Fitting a minibinder to cytochrome c oxidase subunit 12

A binder for this site had to cover tryptophan and leucine side chains while also accommodating the arginines, serines and backbone groups beside them, which give up contact with water only at a cost. The mostly helical site belongs to mitochondrial cytochrome c oxidase subunit 12 from Neurospora crassa.

Target sequence: MSDDERVTKPFKFVTGVDARFPNVNQTKHCWQNYVDYHKCILAKGEDFAPCRQFWLAYRSLCPSGWYQRWDEQREAGNFPVKLE

Starting minibinder, 91 residues: SEEEEIIIRKMLELLKENEKVLERLLRIILSRKAEIHGDSEENSEDIIKIVIEMIKEGDIDAVRIIVKIFQYFLGGSIEENYELVKELVAQ

Predicted complex (target, then binder):
Amino acid sequence: MSDDERVTKPFKFVTGVDARFPNVNQTKHCWQNYVDYHKCILAKGEDFAPCRQFWLAYRSLCPSGWYQRWDEQREAGNFPVKLE
Amino acid sequence: SEEEEIIIRKMLELLKENEKVLERLLRIILSRKAEIHGDSEENSEDIIKIVIEMIKEGDIDAVRIIVKIFQYFLGGSIEENYELVKELVAQ
């Protein structure tokens, strides 16, 4: 199983042509930056300036409904990827 | 690529000197993103603030993110979008 499939396996991302959502590369960048942001702040603290790049990327690339749901999953303890 | 990295560094310098153009550009891009995603624009001010701070600090990652947003929501090559930024600055 590829690394991309392992990262995205718990989700059913819409891939290929979907007029409502970005192409598969944009979706992968969105998800990767969301995960990297939360890994970064857990490892380095919320005030660590280099984490800003990941925050900025996912806020810019992802539909807001996606990361709002991911925030809820993290807070509920059922997020599909280990962040620590 | 080396060519893309040269353009990214040049864009950083242009945007550092032209904060009003940067802000205007970000509002256009983020408005287009909201249209495409069908979501409200609830965090655009925070994004704009962070980008401006990163640009002032010389943090080239802000420019890399701007370039990706151009590609995904406005289209055009990195070269074409750099020329657009130069035109906006010249006005």
């Amino acid at each position: 199983m590829s690394d991309d499939e392992r990262v995205t396996k718990p989700f059913k991302f819409v891939t290929g042509v979907d007029a409502r959502f970005p192409n598969v590369n944009q979706t992968k960048h969105c998800w990767q930056n969301y995960v990297d942001y939360h890994k970064c702040i857990l490892a380095k603290g919320e005030d660590f300036a280099p984490c800003r790049q990941f925050w900025l990327a996912y806020r810019s690339l992802c539909p807001s409904g996606w990361y709002q749901r991911w925030d809820e999953q993290r807070e509920a303890g059922n997020f599909p990827v280990k962040l620590e | 690529s080396e060519e893309e990295e040269i353009i990214i560094r040049k864009m950083l310098e242009l945007l550092k000197e032209n904060e009003k153009v940067l802000e205007r550009l970000l509002r256009i891009i983020l408005s287009r993103k909201a249209e495409i995603h069908g979501d409200s624009e609830e965090n655009s001010e925070d994004i704009i603030k962070i980008v401006i701070e990163m640009i002032k600090e010389g943090d080239i990652d802000a420019v890399r993110i701007i370039v990706k947003i151009f590609q995904y929501f406005l289209g055009g090559s990195i070269e074409e979008n750099y020329e657009l930024v130069k035109e906006l600055v010249a006005q």

Every structure and binding outcome here was predicted by computer, and none was measured. Each variant was built on the current lead and compared with it, beginning with the starting design.

1. H37->M replaced a histidine in binder helix 2 that rested on target C62 and P63, while E53->R reversed a helix 3 charge that grazed target R52. The pair was computed to be strongly unfavorable, and no reliable binding arrangement emerged. Lost histidine packing or repulsion between the arginines could have been responsible.

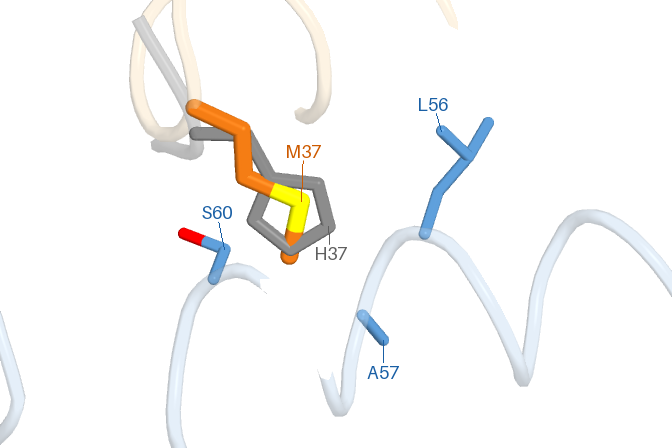
H37->M near target L56, A57 and S60, with the old binder overlaid on the new pose, the old side chain gray, the new one orange and target residues blue. These views use one predicted model apiece and draw its polar contacts as dashes; the text counts only contacts that most of the models share.

2. H37->M was next combined with M54->G, which removed a helix 3 side chain lying against target R52. This variant also came out as strongly unfavorable, without a dependable pose. Glycine offers little packing and tends to loosen helices, but its effect could not be separated from that of losing the histidine.

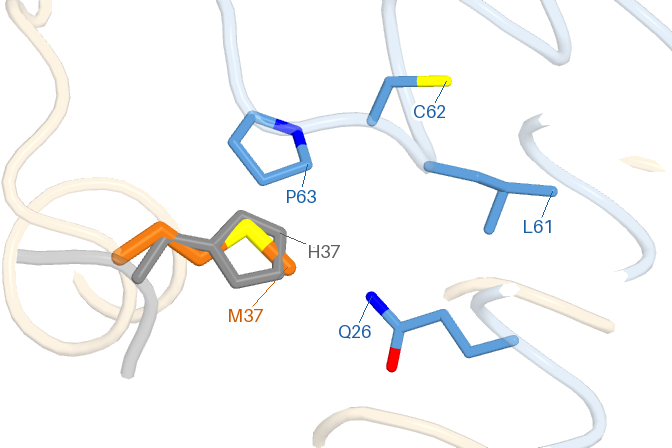
H37->M with target Q26, L61, C62 and P63, the old binder overlaid on the new pose.

3. D39->Y changed a loop aspartate hydrogen-bonded to the backbone and side chain of target S64. Alongside it, Y72->N shortened a helix 4 residue that touched target Q26 and L61 and hydrogen-bonded to H29. The computed effect was highly unfavorable. The binder could not be placed with confidence, perhaps because two attachment points were disturbed at once.

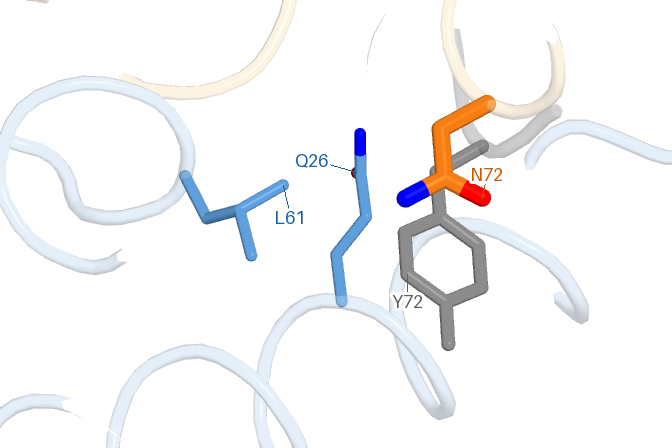
Y72->N beside target Q26 and L61, with the old binder superimposed on the new pose.

4. D61->F and I69->M both altered helix 4, where the aspartate had met target Q53 and the isoleucine target S60. Together they were computed to be strongly favorable, and the variant became the current lead. Both new side chains kept those partners. Target L56 now touched binder M54 instead of I47, and binder Y72 lost its bond to target H29. A broad ring and a flexible methionine may have fitted the surface better, though neither was tested alone.

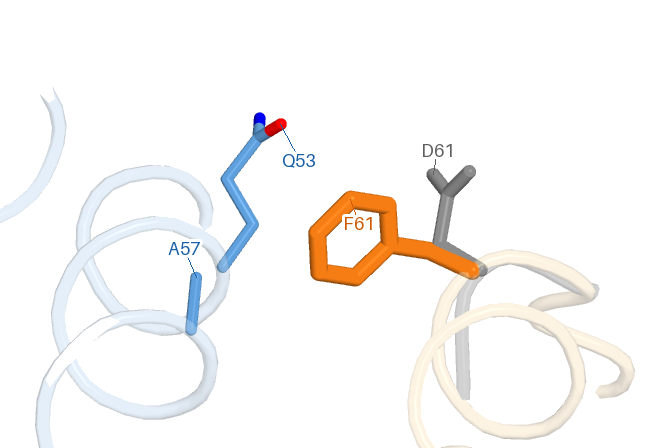
D61->F with target Q53 and A57, the old binder overlaid on the new pose.

5. V51->R put a long, charged side chain in helix 3, where valine had leaned on target L56. The edit was computed to be unfavorable. Arginine still touched that leucine and added a hydrogen bond to target S60, but the binder shifted, losing packing against target W55, S60 and C62. A compact nonpolar residue probably suited the space better.

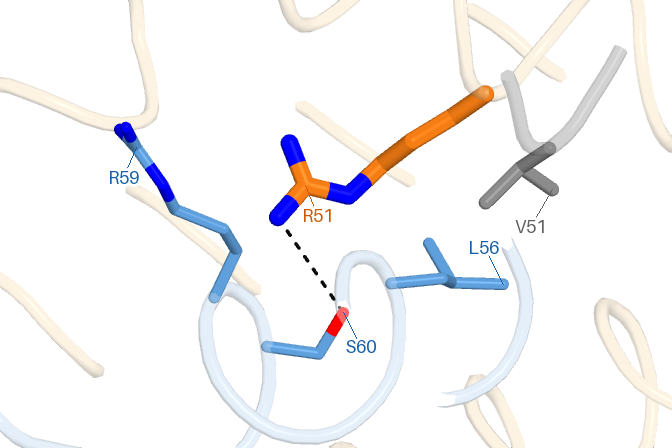
V51->R among target L56, R59 and S60.

6. D39->M exchanged the loop aspartate, which in the current lead touched target P63 and hydrogen-bonded to S64. The prediction was unfavorable. Methionine stayed against both residues but lost the hydrogen bonds, suggesting that this loop needed a polar anchor as well as surface contact.

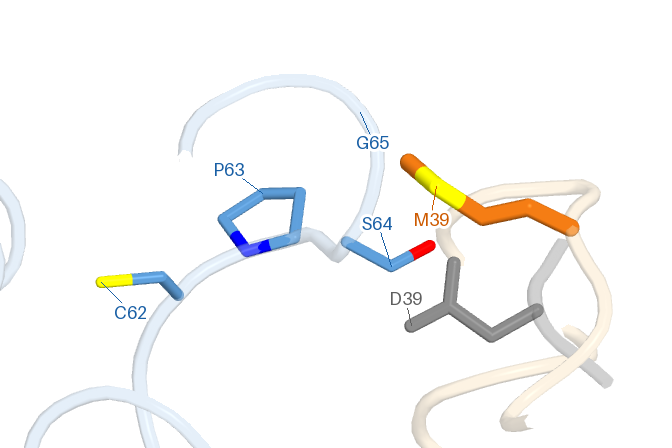
D39->M beside target C62, P63, S64 and G65.

7. Y72->K replaced the helix 4 ring lying on target Q26 and L61. Computed to be favorable, it was carried into the current lead. Lysine gave up that packing and hydrogen-bonded to the backbone of target L61. A flexible donor able to reach a backbone carbonyl was apparently worth more here than an aromatic surface.

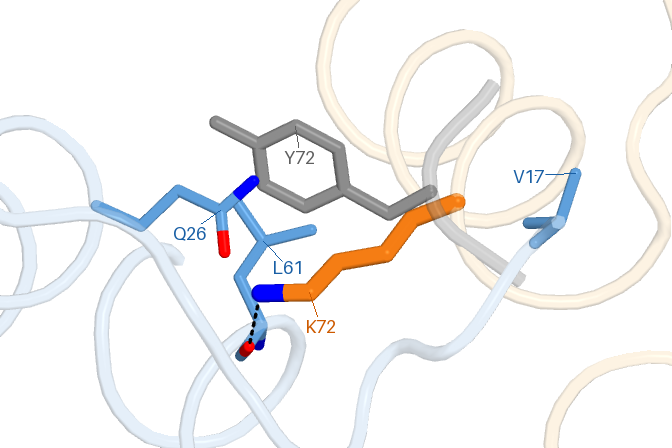
Y72->K with target V17, Q26 and L61.

8. K33->Q altered a helix 2 lysine that touched target S60 and bonded to the C62 backbone, while I47->W enlarged a helix 3 residue set against target W55 and R59. The combination was computed to be very unfavorable and gave no trustworthy pose. Losing the lysine's reach and charge, or crowding by tryptophan, could each explain it.

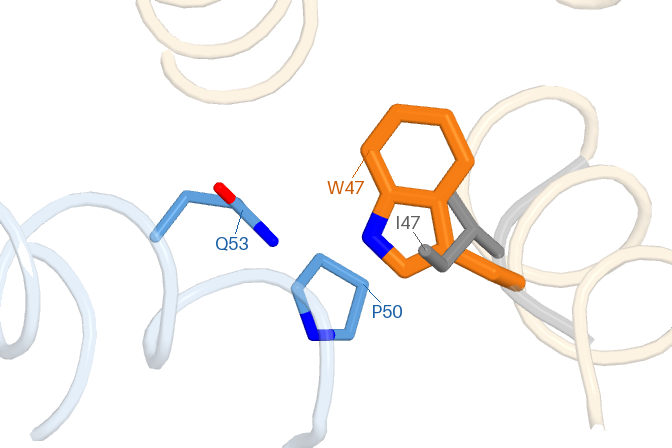
I47->W near target P50 and Q53, with the old binder superimposed on the new pose.

9. K33->R changed the same lysine, and R64->K changed a helix 4 residue with no lasting target contact. The computed result was essentially neutral, so the current lead stayed. Arginine hydrogen-bonded to the backbone of target R59 and S60 instead of C62, suggesting that either long, positive donor could serve.

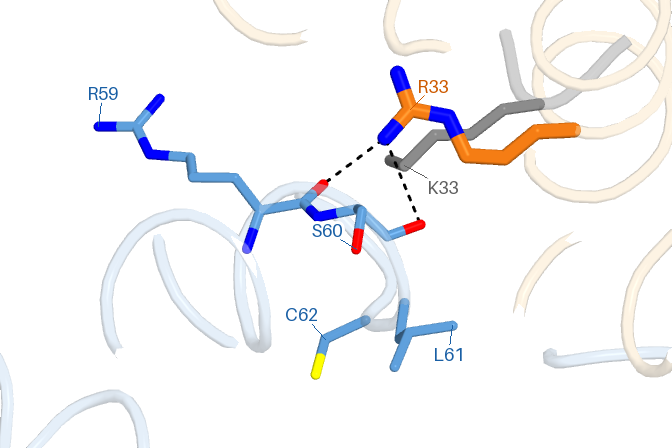
K33->R alongside target R59, S60, L61 and C62.

10. I36->Y in helix 2 and L88->I in helix 5 replaced residues that did not consistently touch the target. The pair was computed to make little difference and was not kept. Neither new side chain engaged the target steadily, which may be why, although some hydrogen bonds rearranged elsewhere.

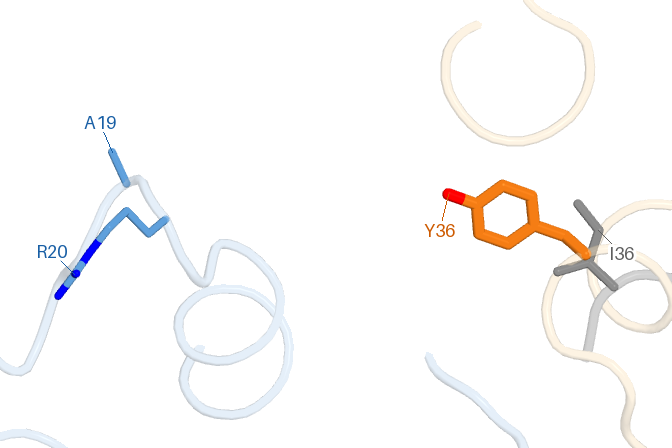
I36->Y with target A19 and R20.

11. N43->E and D46->E lengthened two helix 3 residues. The asparagine had hydrogen-bonded to target R59 and Y67, and the aspartate had rested on target W55. This variant was computed to be slightly favorable and became the current lead. Both glutamates formed salt bridges with target R59, the Y67 bond and W55 contact remained, and binder E43 also lay against target S64 and Y67. Charge pairing probably helped, perhaps offset in part by binder I47 losing touch with target W55.

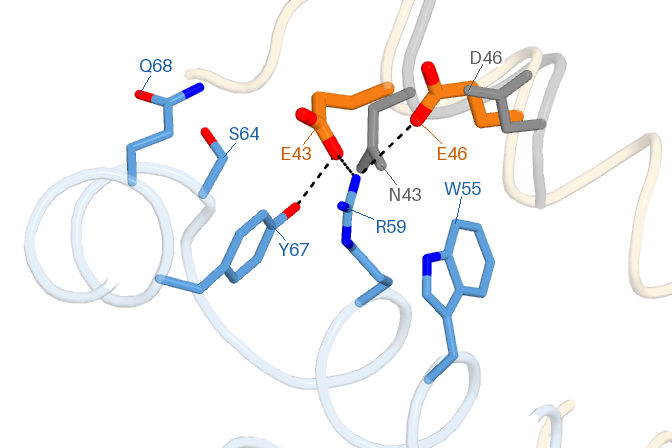
N43->E and D46->E with target W55, R59, S64, Y67 and Q68.

12. M54->K introduced a positive charge where methionine had covered target R52 and L56. The prediction was sharply unfavorable. Lysine kept contact with the arginine but not the leucine, and binder V51 lost that leucine too. Repulsion between the neighboring positive charges, along with poorer nonpolar packing, was the likely cause.

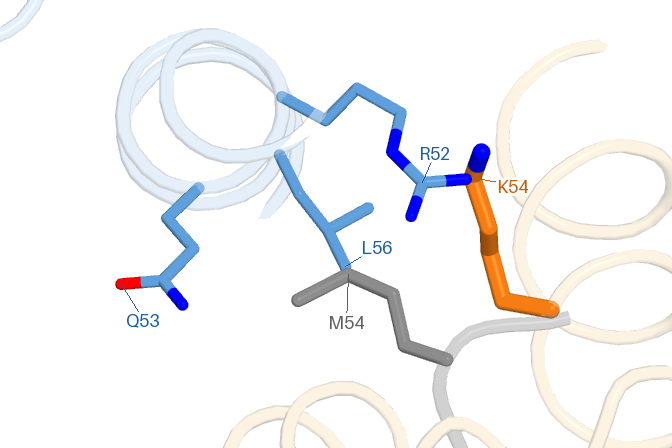
M54->K near target R52, Q53 and L56.

13. F61->E replaced the ring against target Q53, and K72->F replaced the lysine bonded to the backbone of target L61. These edits were computed to be strongly unfavorable. In a shifted pose, glutamate still met target Q53, while phenylalanine touched target V17, Q26 and L61 without the hydrogen bond. Returning both positions to their starting chemistry, acidic and aromatic, may have undone earlier gains.

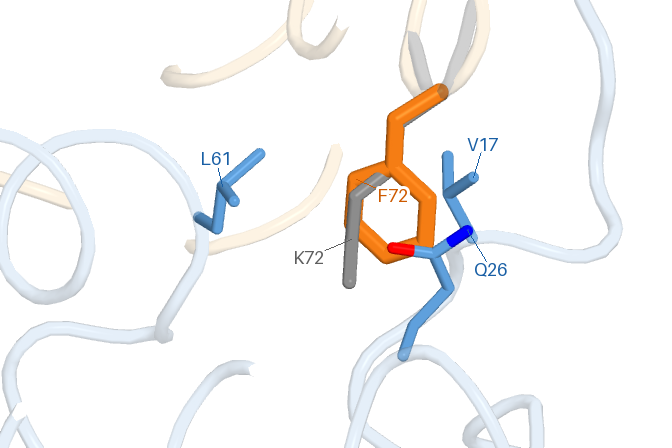
K72->F with target V17, Q26 and L61, the old binder overlaid on the new pose.

14. K33->W substituted a bulky ring for the lysine that now bonded to the backbone of target R59 and C62 and touched S60. The computed outcome was heavily unfavorable. The binder adopted a different pose, with tryptophan against target V24, N25 and K28. The ring presumably could not fit the lysine's place or reproduce its bonds.

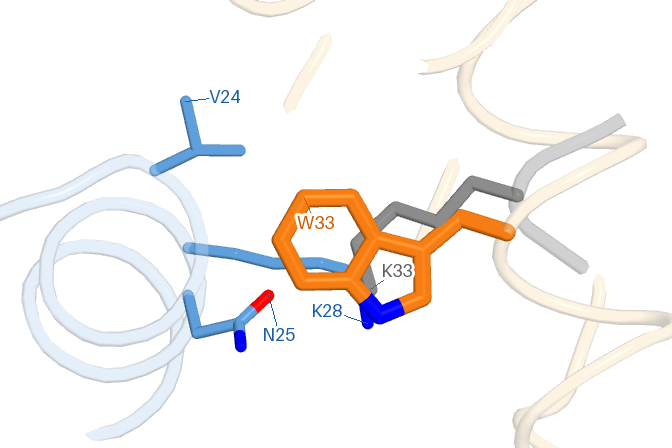
K33->W beside target V24, N25 and K28, with the old binder superimposed on the new pose.

The best design overall was variant 11, which carried N43->E, D46->E, D61->F, I69->M and Y72->K. Its binding was computed to be far more favorable than that of the start, and its interface was predicted with confidence.

Final sequence: SEEEEIIIRKMLELLKENEKVLERLLRIILSRKAEIHGDSEEESEEIIKIVIEMIKEGDIFAVRIIVKMFQKFLGGSIEENYELVKELVAQ

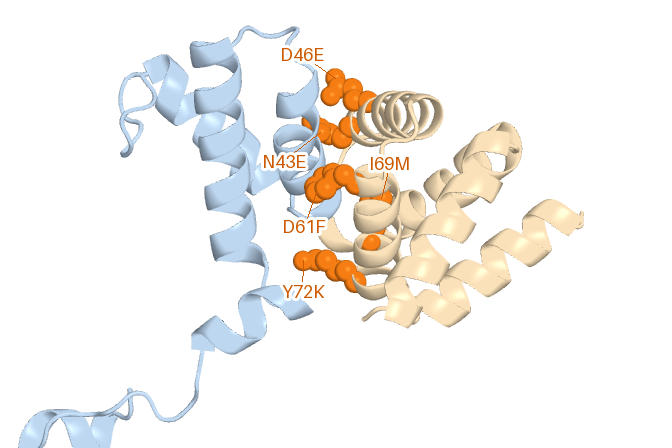
The whole final complex, with the target pale blue, the binder pale orange and side chains that differ from the start as orange spheres.

The predictions favored a nonpolar binder face along the target helix: I47, I50, V51 and M54 against the stretch from target R52 to R59, and F61, I65 and M69 against target Q53, L56, A57 and S60. Binder F61 and M69 earned their place as a pair, and I50 and I65 were never varied.

Around that face, they favored specific polar partners. Binder position 33 suited lysine or arginine, and position 72 lysine, each donating hydrogen bonds to the target backbone. Position 39 suited an aspartate bonded to target S64. Glutamates at 43 and 46, facing target R59, together added a slight benefit. Binder E57 paired with target R52 and binder H37 lay on target C62 and P63, though neither was tested alone.

The predictions argued against a positive charge at binder position 54, a long charged residue at 51, a bulky ring at 33 and a nonpolar replacement at 39.